The binding site on this tetratricopeptide repeat protein from Streptomycetaceae poses a problem of mixed chemistry. Its helices expose leucines and a tryptophan among arginines and an aspartate, with polar loops alongside, so an antibody Fv must cover greasy surface without stranding charged groups. Every structure and binding effect described here comes from computation, not measurement.

Target sequence: MRDAEDIDVRGRLHTARELLAEGREREAAELVEYVLAHRTGLPAEDMAGSCGLSARLLALRGEQVRAGLLADLAVWLARSGTPGPCQARAFLDRAHTLHLLGDCEQALACLRTARELAPGHVPAPAPWEEPAQAS

Starting design: VH: EVQLQQSGAELVKPGASVKLSCTSSGFDFSAYFYQWVKQRPEEGLEWIGRIFPYLGLIKYDPKFQGKATITVDTSSNTAYLQLNSLTSEDTALYYCTRQPPRPSKEPEYWGQGTLVTVSA VL: DIQMTQSPASLSASVGETVTITCRASGNIYKQLSWFQQKQGKSPQLLVYSASNLADGVPSRFSGSGSGTQYSLKINSLQPEDFGTYYCQHEYYLISTFGGGTKLEIK

Backbone model:
């Protein structure tokens, strides 16, 4: 059956993250929604990644409550394994989400946590990383 | 604050099915986990499964695969537990719970429990 | 899957004593463990989450600790209202498992 063999969740998530970084939000959202629509059997790492990216996209669309909850869920799901890149990605996604929601202090705390979990994995400072007014 | 109102006690025959309900009074029904927990008389707690309605994420403990089905109706803020092919081993108190999808101080709410009695 | 072994199965203690209940996991659970109290005829109530954080409204005489595979719930200066059954709960991804429970009886 095509669905299981043709669904490269990690590849699609990687592409969606690159699209988001390039400001191509609609295209990123379409890929994440596709992954979530085919979520049966996803491992914890992939579900955490999907939730984290969905949270960021929901925040960009103004869906504040759901964005915050999905960002929290991503961190919850990612903590089920050893500390490392999966957990760091979840905290990074939560940091971006919280920044978009105006909670800049918690966003910076999440970013620090992500850097501690995977120091070589966290990208160069984001434009919002300078201290911003708390919402 | 949040109340989980469960359906009333059930007295059923072996081999039958039963569907229990759990209605939440809080906001944002879809944004929380809803879990079902079994407790036989004078015994411990057994986790049956959970659902996250916003994403339709659902998982069961393996020993309840095929026995239990968890569904939701978001228009009525209600989670359901269906139990099939009932036997005396299914006689128990069944709790529903609402759990935030994060480690937090936010409380986990438990319903009052629904007693299911399977009588030959 | 992770198996949880809770001990002791039952425990008798006097008011004013300090008691400790333990849960052992078959593998590292990274502090993803909660403690619940269930009084006779009532639904369970959360006491501790993430191994060591007290839930709101829980008296400070309760404390949780542990890491890796070993976790404990300690009740200092036991009170009559602490009588009941205690459960640990581990959560991994979307799956949850309860320990077997500890019945705490007042002498």

Residues are numbered sequentially along each chain, not by an antibody numbering scheme. Each trial modifies the working design, the best one found up to that point.

## Trial 1: VH 105 with VL 91 and 92

VH Lys105Arg, VL Glu91Asp and VL Tyr92Pro enter together. Lys105 has no steady contact, Glu91 grazes target Trp76, and Tyr92 rests on target Ser80. Computed binding is essentially unchanged, and the starting design stays.

The Fv shifts on the target. Asp91 makes a backbone hydrogen bond to target Trp76, Pro92 brushes target Trp76 and Leu77, and Arg105 remains unengaged. Gains and losses may cancel in the new position.

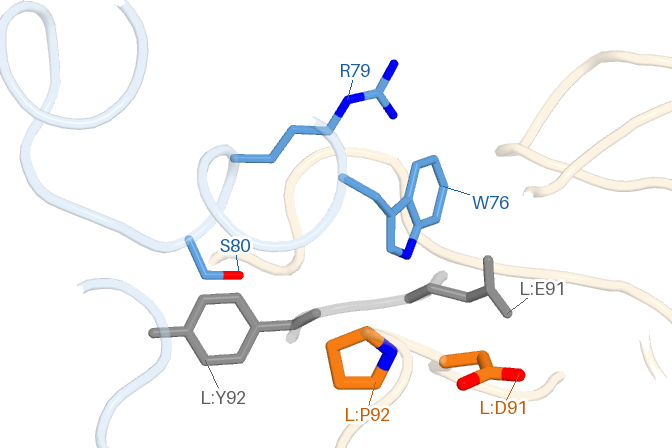
VL Tyr92Pro and Glu91Asp near target Trp76, Arg79 and Ser80, with old side chains in gray, new ones in orange and target residues in blue. The close-ups each come from a single predicted structure, whose polar contacts are dashed; the text follows the consensus of the predictions, so the two can differ.

## Trial 2: VL 94

VL Leu94Thr replaces a leucine that lies against target Leu77. The variant ranks lower and is dropped.

The prediction cannot place it reliably, so its contacts are unknown. Plausibly, the shorter, more polar threonine is a poor substitute in a leucine-to-leucine contact.

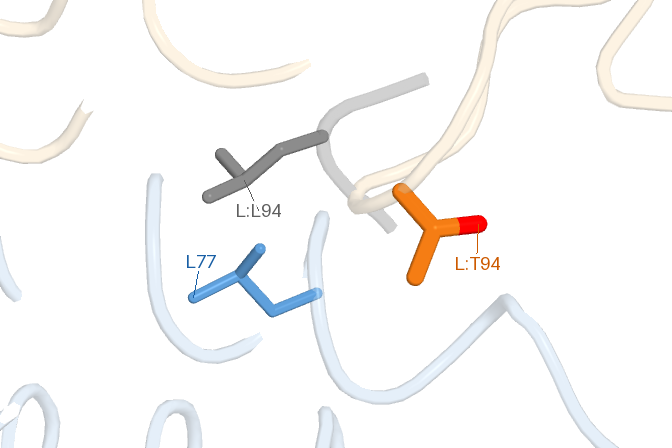
VL Leu94Thr near target Leu77, with the variant laid onto the earlier design's pose.

## Trial 3: VH 104

VH Ser104Tyr enlarges a CDR-H3 residue that has no steady contact with the target. The modelled interaction gets much stronger, and Tyr104 joins the working design.

The tyrosine makes no steady contact either. Elsewhere, VH Phe52 gains target Leu69, while VH Lys105 comes near the like-charged target Arg94. An effect on loop shape is possible, but the contacts do not explain so large a gain.

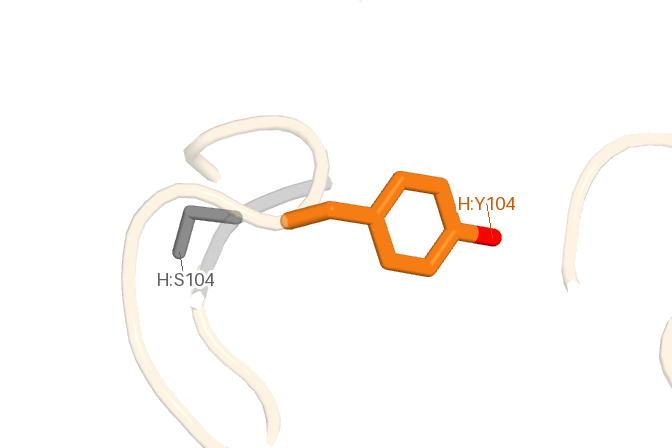
VH Ser104Tyr, with no target residue close enough to be drawn.

## Trial 4: VL 92

VL Tyr92Met exchanges the ring resting on target Ser80 for a flexible chain. This is predicted to destabilize the complex severely, so the tyrosine stays.

Met92 hardly reaches Ser80, and two other contacts disappear: VL Tyr93 with target Met47, and VH Pro101 with target Leu73. The ring may help seat the Fv in this pose, although the shifted variant in trial 1 manages without it.

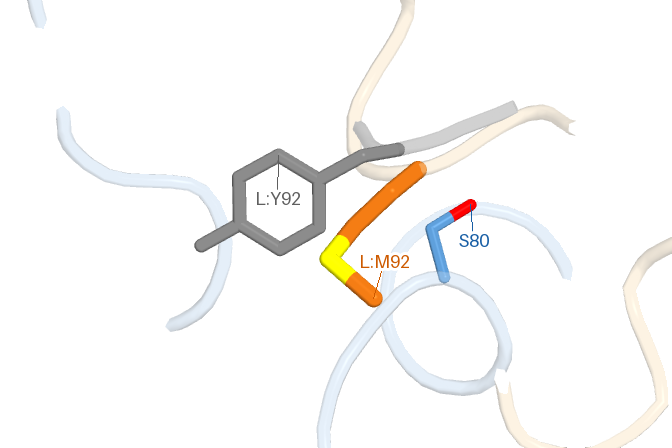
VL Tyr92Met beside target Ser80.

## Trial 5: VH 102

VH Arg102His alters a residue that both lies against target Asp72 and forms a salt bridge with it. The prediction puts the two designs about level, and arginine is retained.

His102 keeps the contact without the salt bridge, while VL Glu91 gains a backbone hydrogen bond to target Ser80. The ion pair seems dispensable, as is common where water competes for the charges.

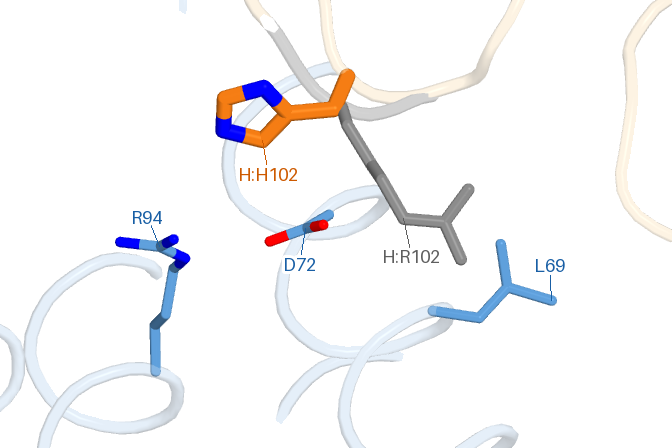
VH Arg102His with target Leu69, Asp72 and Arg94.

## Trial 6: VH 52

VH Phe52Val shrinks a side chain that spans target Leu69 and Leu73. Computed binding goes down sharply, and the substitution is discarded.

Val52 only skims Leu73 and loses Leu69. Both side chains are hydrophobic, so the likely issue is size: valine cannot cover the surface that the ring does.

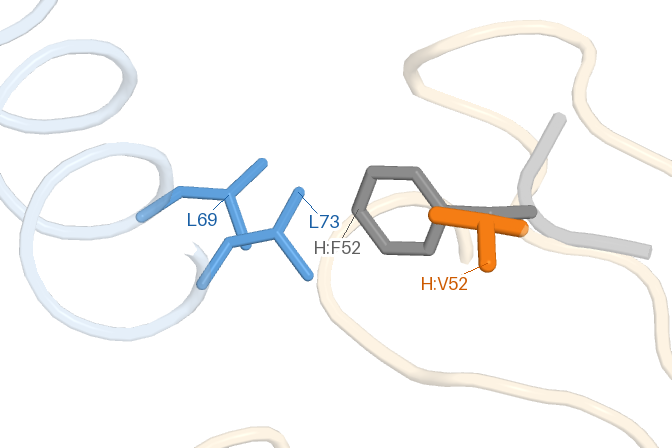
VH Phe52Val facing target Leu69 and Leu73.

## Trial 7: VL 93

VL Tyr93Asn changes a well-connected residue, which touches target Ala44, Met47 and Leu77 and hydrogen-bonds with the backbone of target Leu42 and, through its own backbone, with target Ser80. The variant comes out behind in the prediction and is set aside.

Asn93 retains just a faint contact with Ser80. It appears too short to reach the nonpolar patch, and it supplies nothing in exchange.

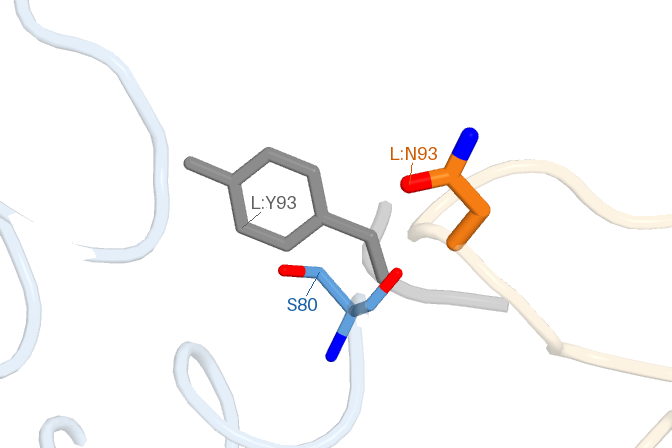
VL Tyr93Asn near target Ser80, with the old binder laid onto the new pose.

## Trial 8: VH 50, 101 and 102

This trial combines VH Arg50Val, Pro101Arg and Arg102Val. Arg50 lies against target Trp76, Pro101 against target Leu69 and Leu73, and Arg102 pairs with target Asp72. The combination ranks far lower and is not kept.

No trustworthy binding geometry emerges. Putting a charge against two leucines could be costly, as could shortening the Trp76 partner, but the three effects cannot be separated.

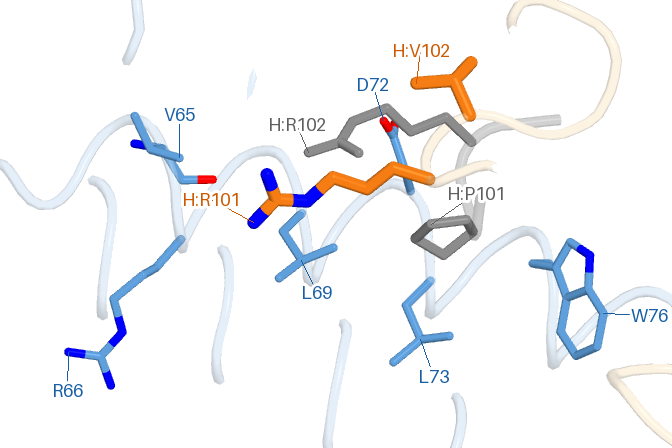
VH Pro101Arg and Arg102Val, laid onto the earlier design's pose, near target Leu69, Asp72, Leu73 and Trp76.

## Trial 9: VH 31

VH Ala31Tyr puts a large ring where a methyl group touches target Leu69. It is predicted to stabilize the complex and is carried forward alongside Tyr104.

Tyr31 covers target Arg66 as well as Leu69. Nearby, VH Asp28 forms a salt bridge with Arg66 and VH Tyr32 reaches Leu69. The added coverage probably outweighs several losses, including the salt bridge from VH Arg102 to target Asp72.

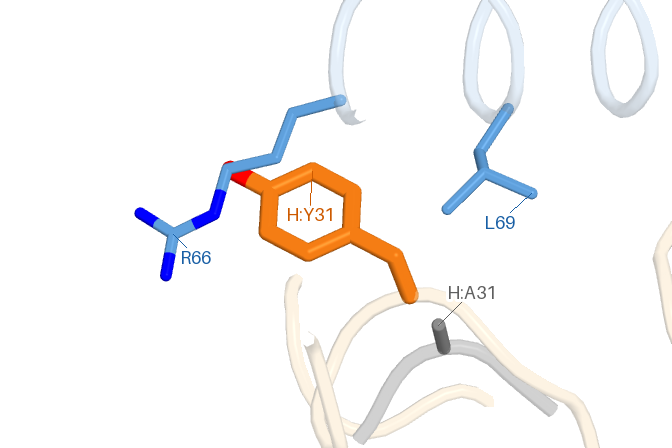
VH Ala31Tyr with target Arg66 and Leu69.

## Trial 10: VH 102 with VL 92 and 93

Three lysines arrive through VH Arg102Lys, VL Tyr92Lys and VL Tyr93Lys. Arg102 touches target Asp72, Tyr92 contacts and hydrogen-bonds to target Ser80, and Tyr93 lies on target Ala44 and Leu77. The modelled interaction gets weaker, leaving the working design as it is.

Lys102 behaves much like the arginine, whereas Lys92 has no steady partner and Lys93 touches only Ser80. The lost tyrosine contacts are the likelier cause, though no substitution is isolated here.

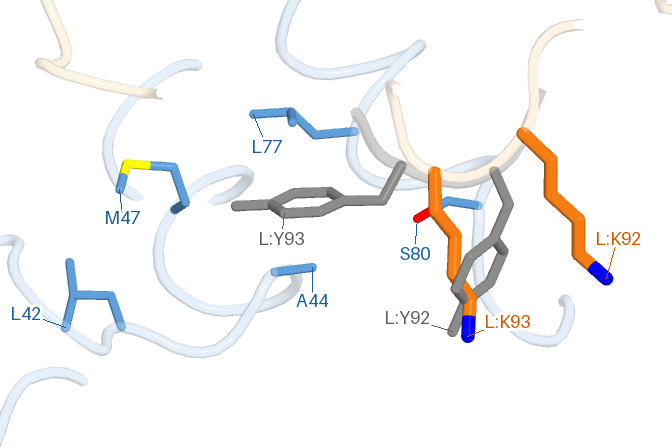
VL Tyr93Lys and Tyr92Lys near target Ala44, Met47, Leu77 and Ser80.

## Trial 11: VL 32

VL Gln32Lys adds a charge to a residue that hydrogen-bonds to the backbone of target Arg79. Computed binding goes down, so glutamine remains.

Lys32 preserves that bond, and the contacts offer no clear explanation. A positive charge may simply be unwelcome beside an arginine.

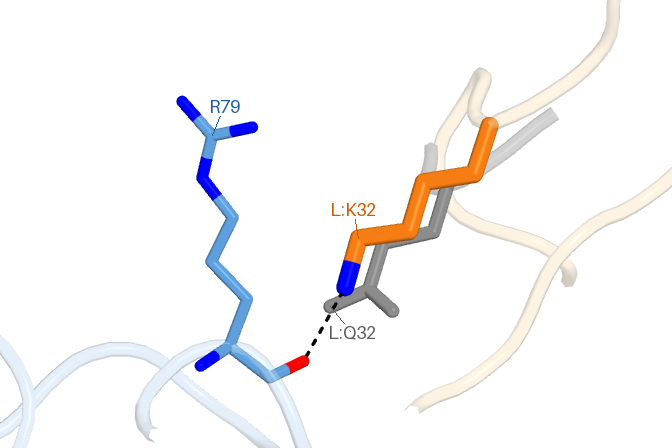
VL Gln32Lys beside target Arg79.

## Trial 12: VL 93

VL Tyr93Arg replaces the ring lying on target Ala44 and Leu77, at a position whose backbone hydrogen-bonds to target Trp76. The variant ranks about the same and is not adopted.

Arg93 leaves the nonpolar patch, instead resting on target Ser80 and hydrogen-bonding to its backbone. That bond, which neither asparagine nor lysine makes, may compensate for the missing ring.

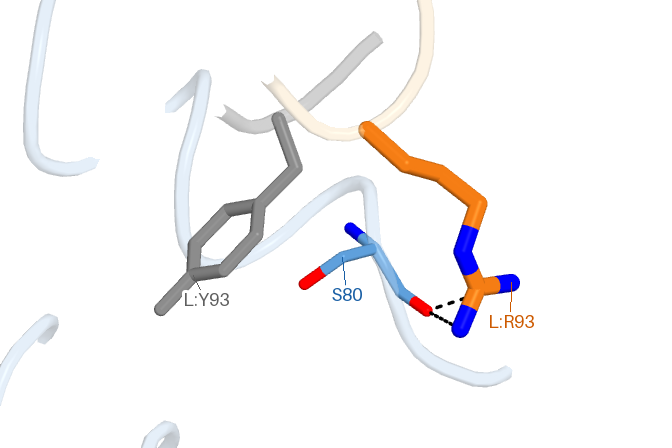
VL Tyr93Arg near target Ser80, with the old binder laid onto the new pose.

## Trial 13: VH 54 and 56 with VL 93

VH Tyr54Leu, VH Gly56Gln and VL Tyr93Trp are tested together. Tyr54 touches target Leu70, Gly56 grazes target Arg39, and Tyr93 covers target Ala44 and Leu77. The set is predicted to destabilize the complex and goes no further.

Leu54 keeps Leu70, Gln56 settles against Arg39, and Trp93 extends its coverage to target Ala78 and Ser80. These contacts do not account for the decline; touching more of the target does not guarantee a better fit.

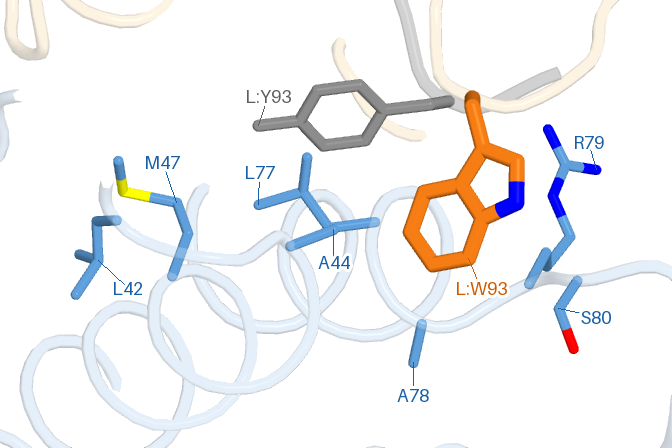
VL Tyr93Trp among target Ala44, Leu77, Ala78 and Ser80.

## Trial 14: VH 56, 101 and 102

The substitutions are VH Gly56Asp, Pro101Val and Arg102Lys. Gly56 grazes target Arg39, Pro101 touches target Leu69, Asp72 and Leu73, and Arg102 lies on Asp72 near target Arg94. This variant comes out ahead in the prediction, and all three enter the working design.

Asp56 forms a salt bridge with Arg39, Val101 trades Leu69 for target Trp76, and Lys102 pairs with Asp72 while staying near Arg94. VH Phe52 also regains Leu69. Charge pairing and nonpolar fit may both contribute, and the credit belongs to the set.

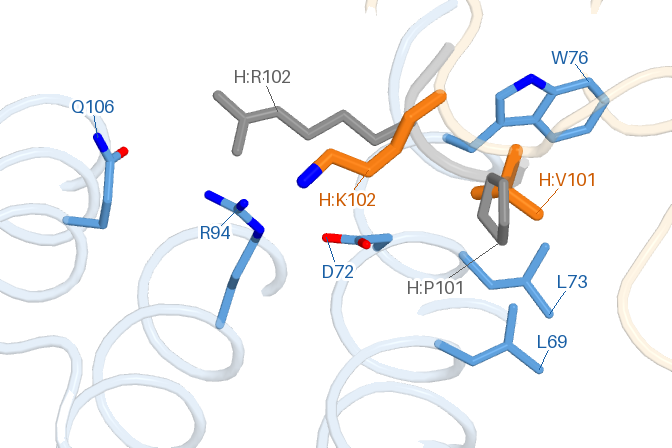
VH Pro101Val and Arg102Lys with target Leu69, Asp72, Leu73, Trp76 and Arg94.

## Trial 15: VH 54

VH Tyr54Arg replaces a ring that lies across target Arg66 and Leu70. The modelled interaction gets far weaker, and the tyrosine is kept.

Arg54 abandons both partners for a salt bridge with target Glu33, and VH Phe52 loses target Leu69. The new ion pair apparently cannot repay the lost packing, and a positive charge near Arg66 may add to the cost.

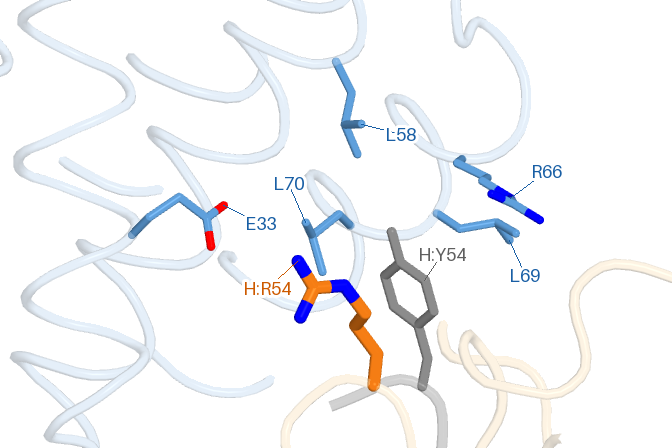
VH Tyr54Arg with target Glu33, Arg66 and Leu70.

## Trial 16: VH 99 with VL 30 and 92

VH Gln99Lys accompanies VL Tyr30Trp and Tyr92Gly. Gln99 brushes target Trp76, Tyr30 lies along target Gly81, Thr82 and Pro83 with a hydrogen bond to Thr82, and Tyr92 rests on target Ser80. The variant ranks lower and is passed over.

Lys99 has no steady contact, Trp30 loses Thr82, and Gly92 merely grazes Trp76. VL Gln32 also loses a hydrogen bond to target Arg79. A looser hold on this loop is a plausible cause, though it cannot be pinned on one substitution.

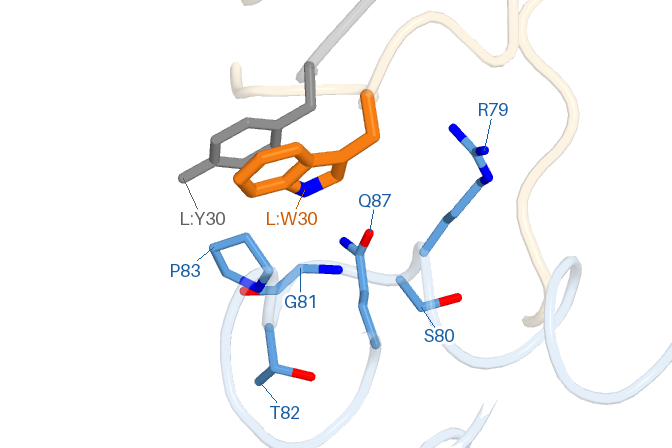
VL Tyr30Trp beside target Gly81, Thr82 and Pro83.

## Trial 17: VH 100

VH Pro100Thr changes a residue in only glancing contact with target Trp76. Computed binding holds roughly steady, and proline stays.

Thr100 is just as peripheral. The salt bridge from VH Asp56 to target Arg39 and the hydrogen bond from VH Tyr31 to target Arg66 both vanish, suggesting that neither is essential.

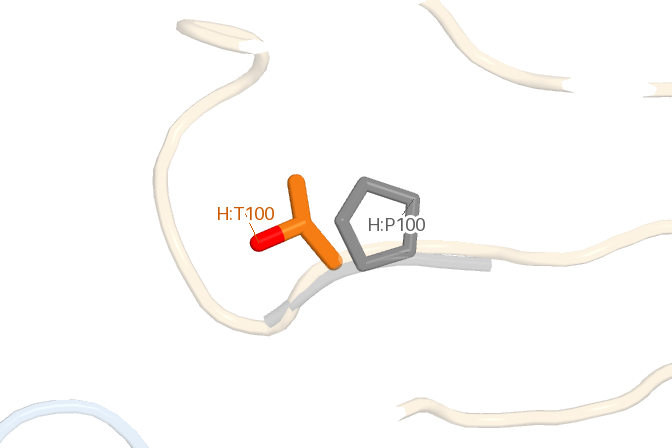
VH Pro100Thr, with no target residue near enough to be shown.

## The final design and what the target wants

The best design overall comes from trial 14 and carries VH Ala31Tyr, Gly56Asp, Pro101Val, Arg102Lys and Ser104Tyr. It ranks far higher than the start, with a confidently predicted interface.

Final design: VH: EVQLQQSGAELVKPGASVKLSCTSSGFDFSYYFYQWVKQRPEEGLEWIGRIFPYLDLIKYDPKFQGKATITVDTSSNTAYLQLNSLTSEDTALYYCTRQPVKPYKEPEYWGQGTLVTVSA VL: DIQMTQSPASLSASVGETVTITCRASGNIYKQLSWFQQKQGKSPQLLVYSASNLADGVPSRFSGSGSGTQYSLKINSLQPEDFGTYYCQHEYYLISTFGGGTKLEIK

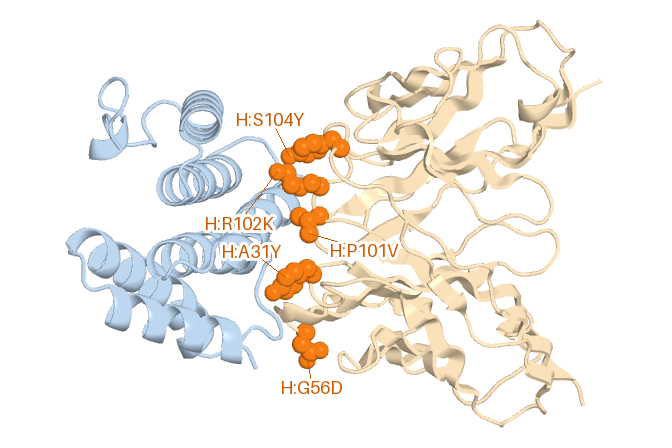
The whole final complex, with the target in pale blue, the binder in pale orange and side chains that differ from the start as orange spheres.

Above all, the predictions favor broad coverage of the target's helical surface from Val65 to Leu77. Aromatic rings at VH 31, 52 and 54 serve target Arg66, Leu69, Leu70 and Leu73, while VH Phe33 and a compact nonpolar residue at VH 101 meet Leu73 and Trp76. Tyrosine is also favored at VH 104, despite making no steady contact.

In VL, they favor leucine at 94 against target Leu77, tyrosine at 92 against Ser80, and neutral glutamine at 32 beside Arg79. Tyrosine suits VL 93, with arginine about equal, and VL Tyr30 follows the target's loop from Gly81 to Pro83.

Charge pairs look secondary. An acid at VH 56 and a base at VH 102 complement target Arg39 and Asp72, but each salt bridge can disappear with little predicted cost. The changes to avoid are shrinking VH 52, swapping VL Tyr92 for methionine, placing short polar residues at VL 93 or 94, and introducing positive charge at VH 54 or VL 32.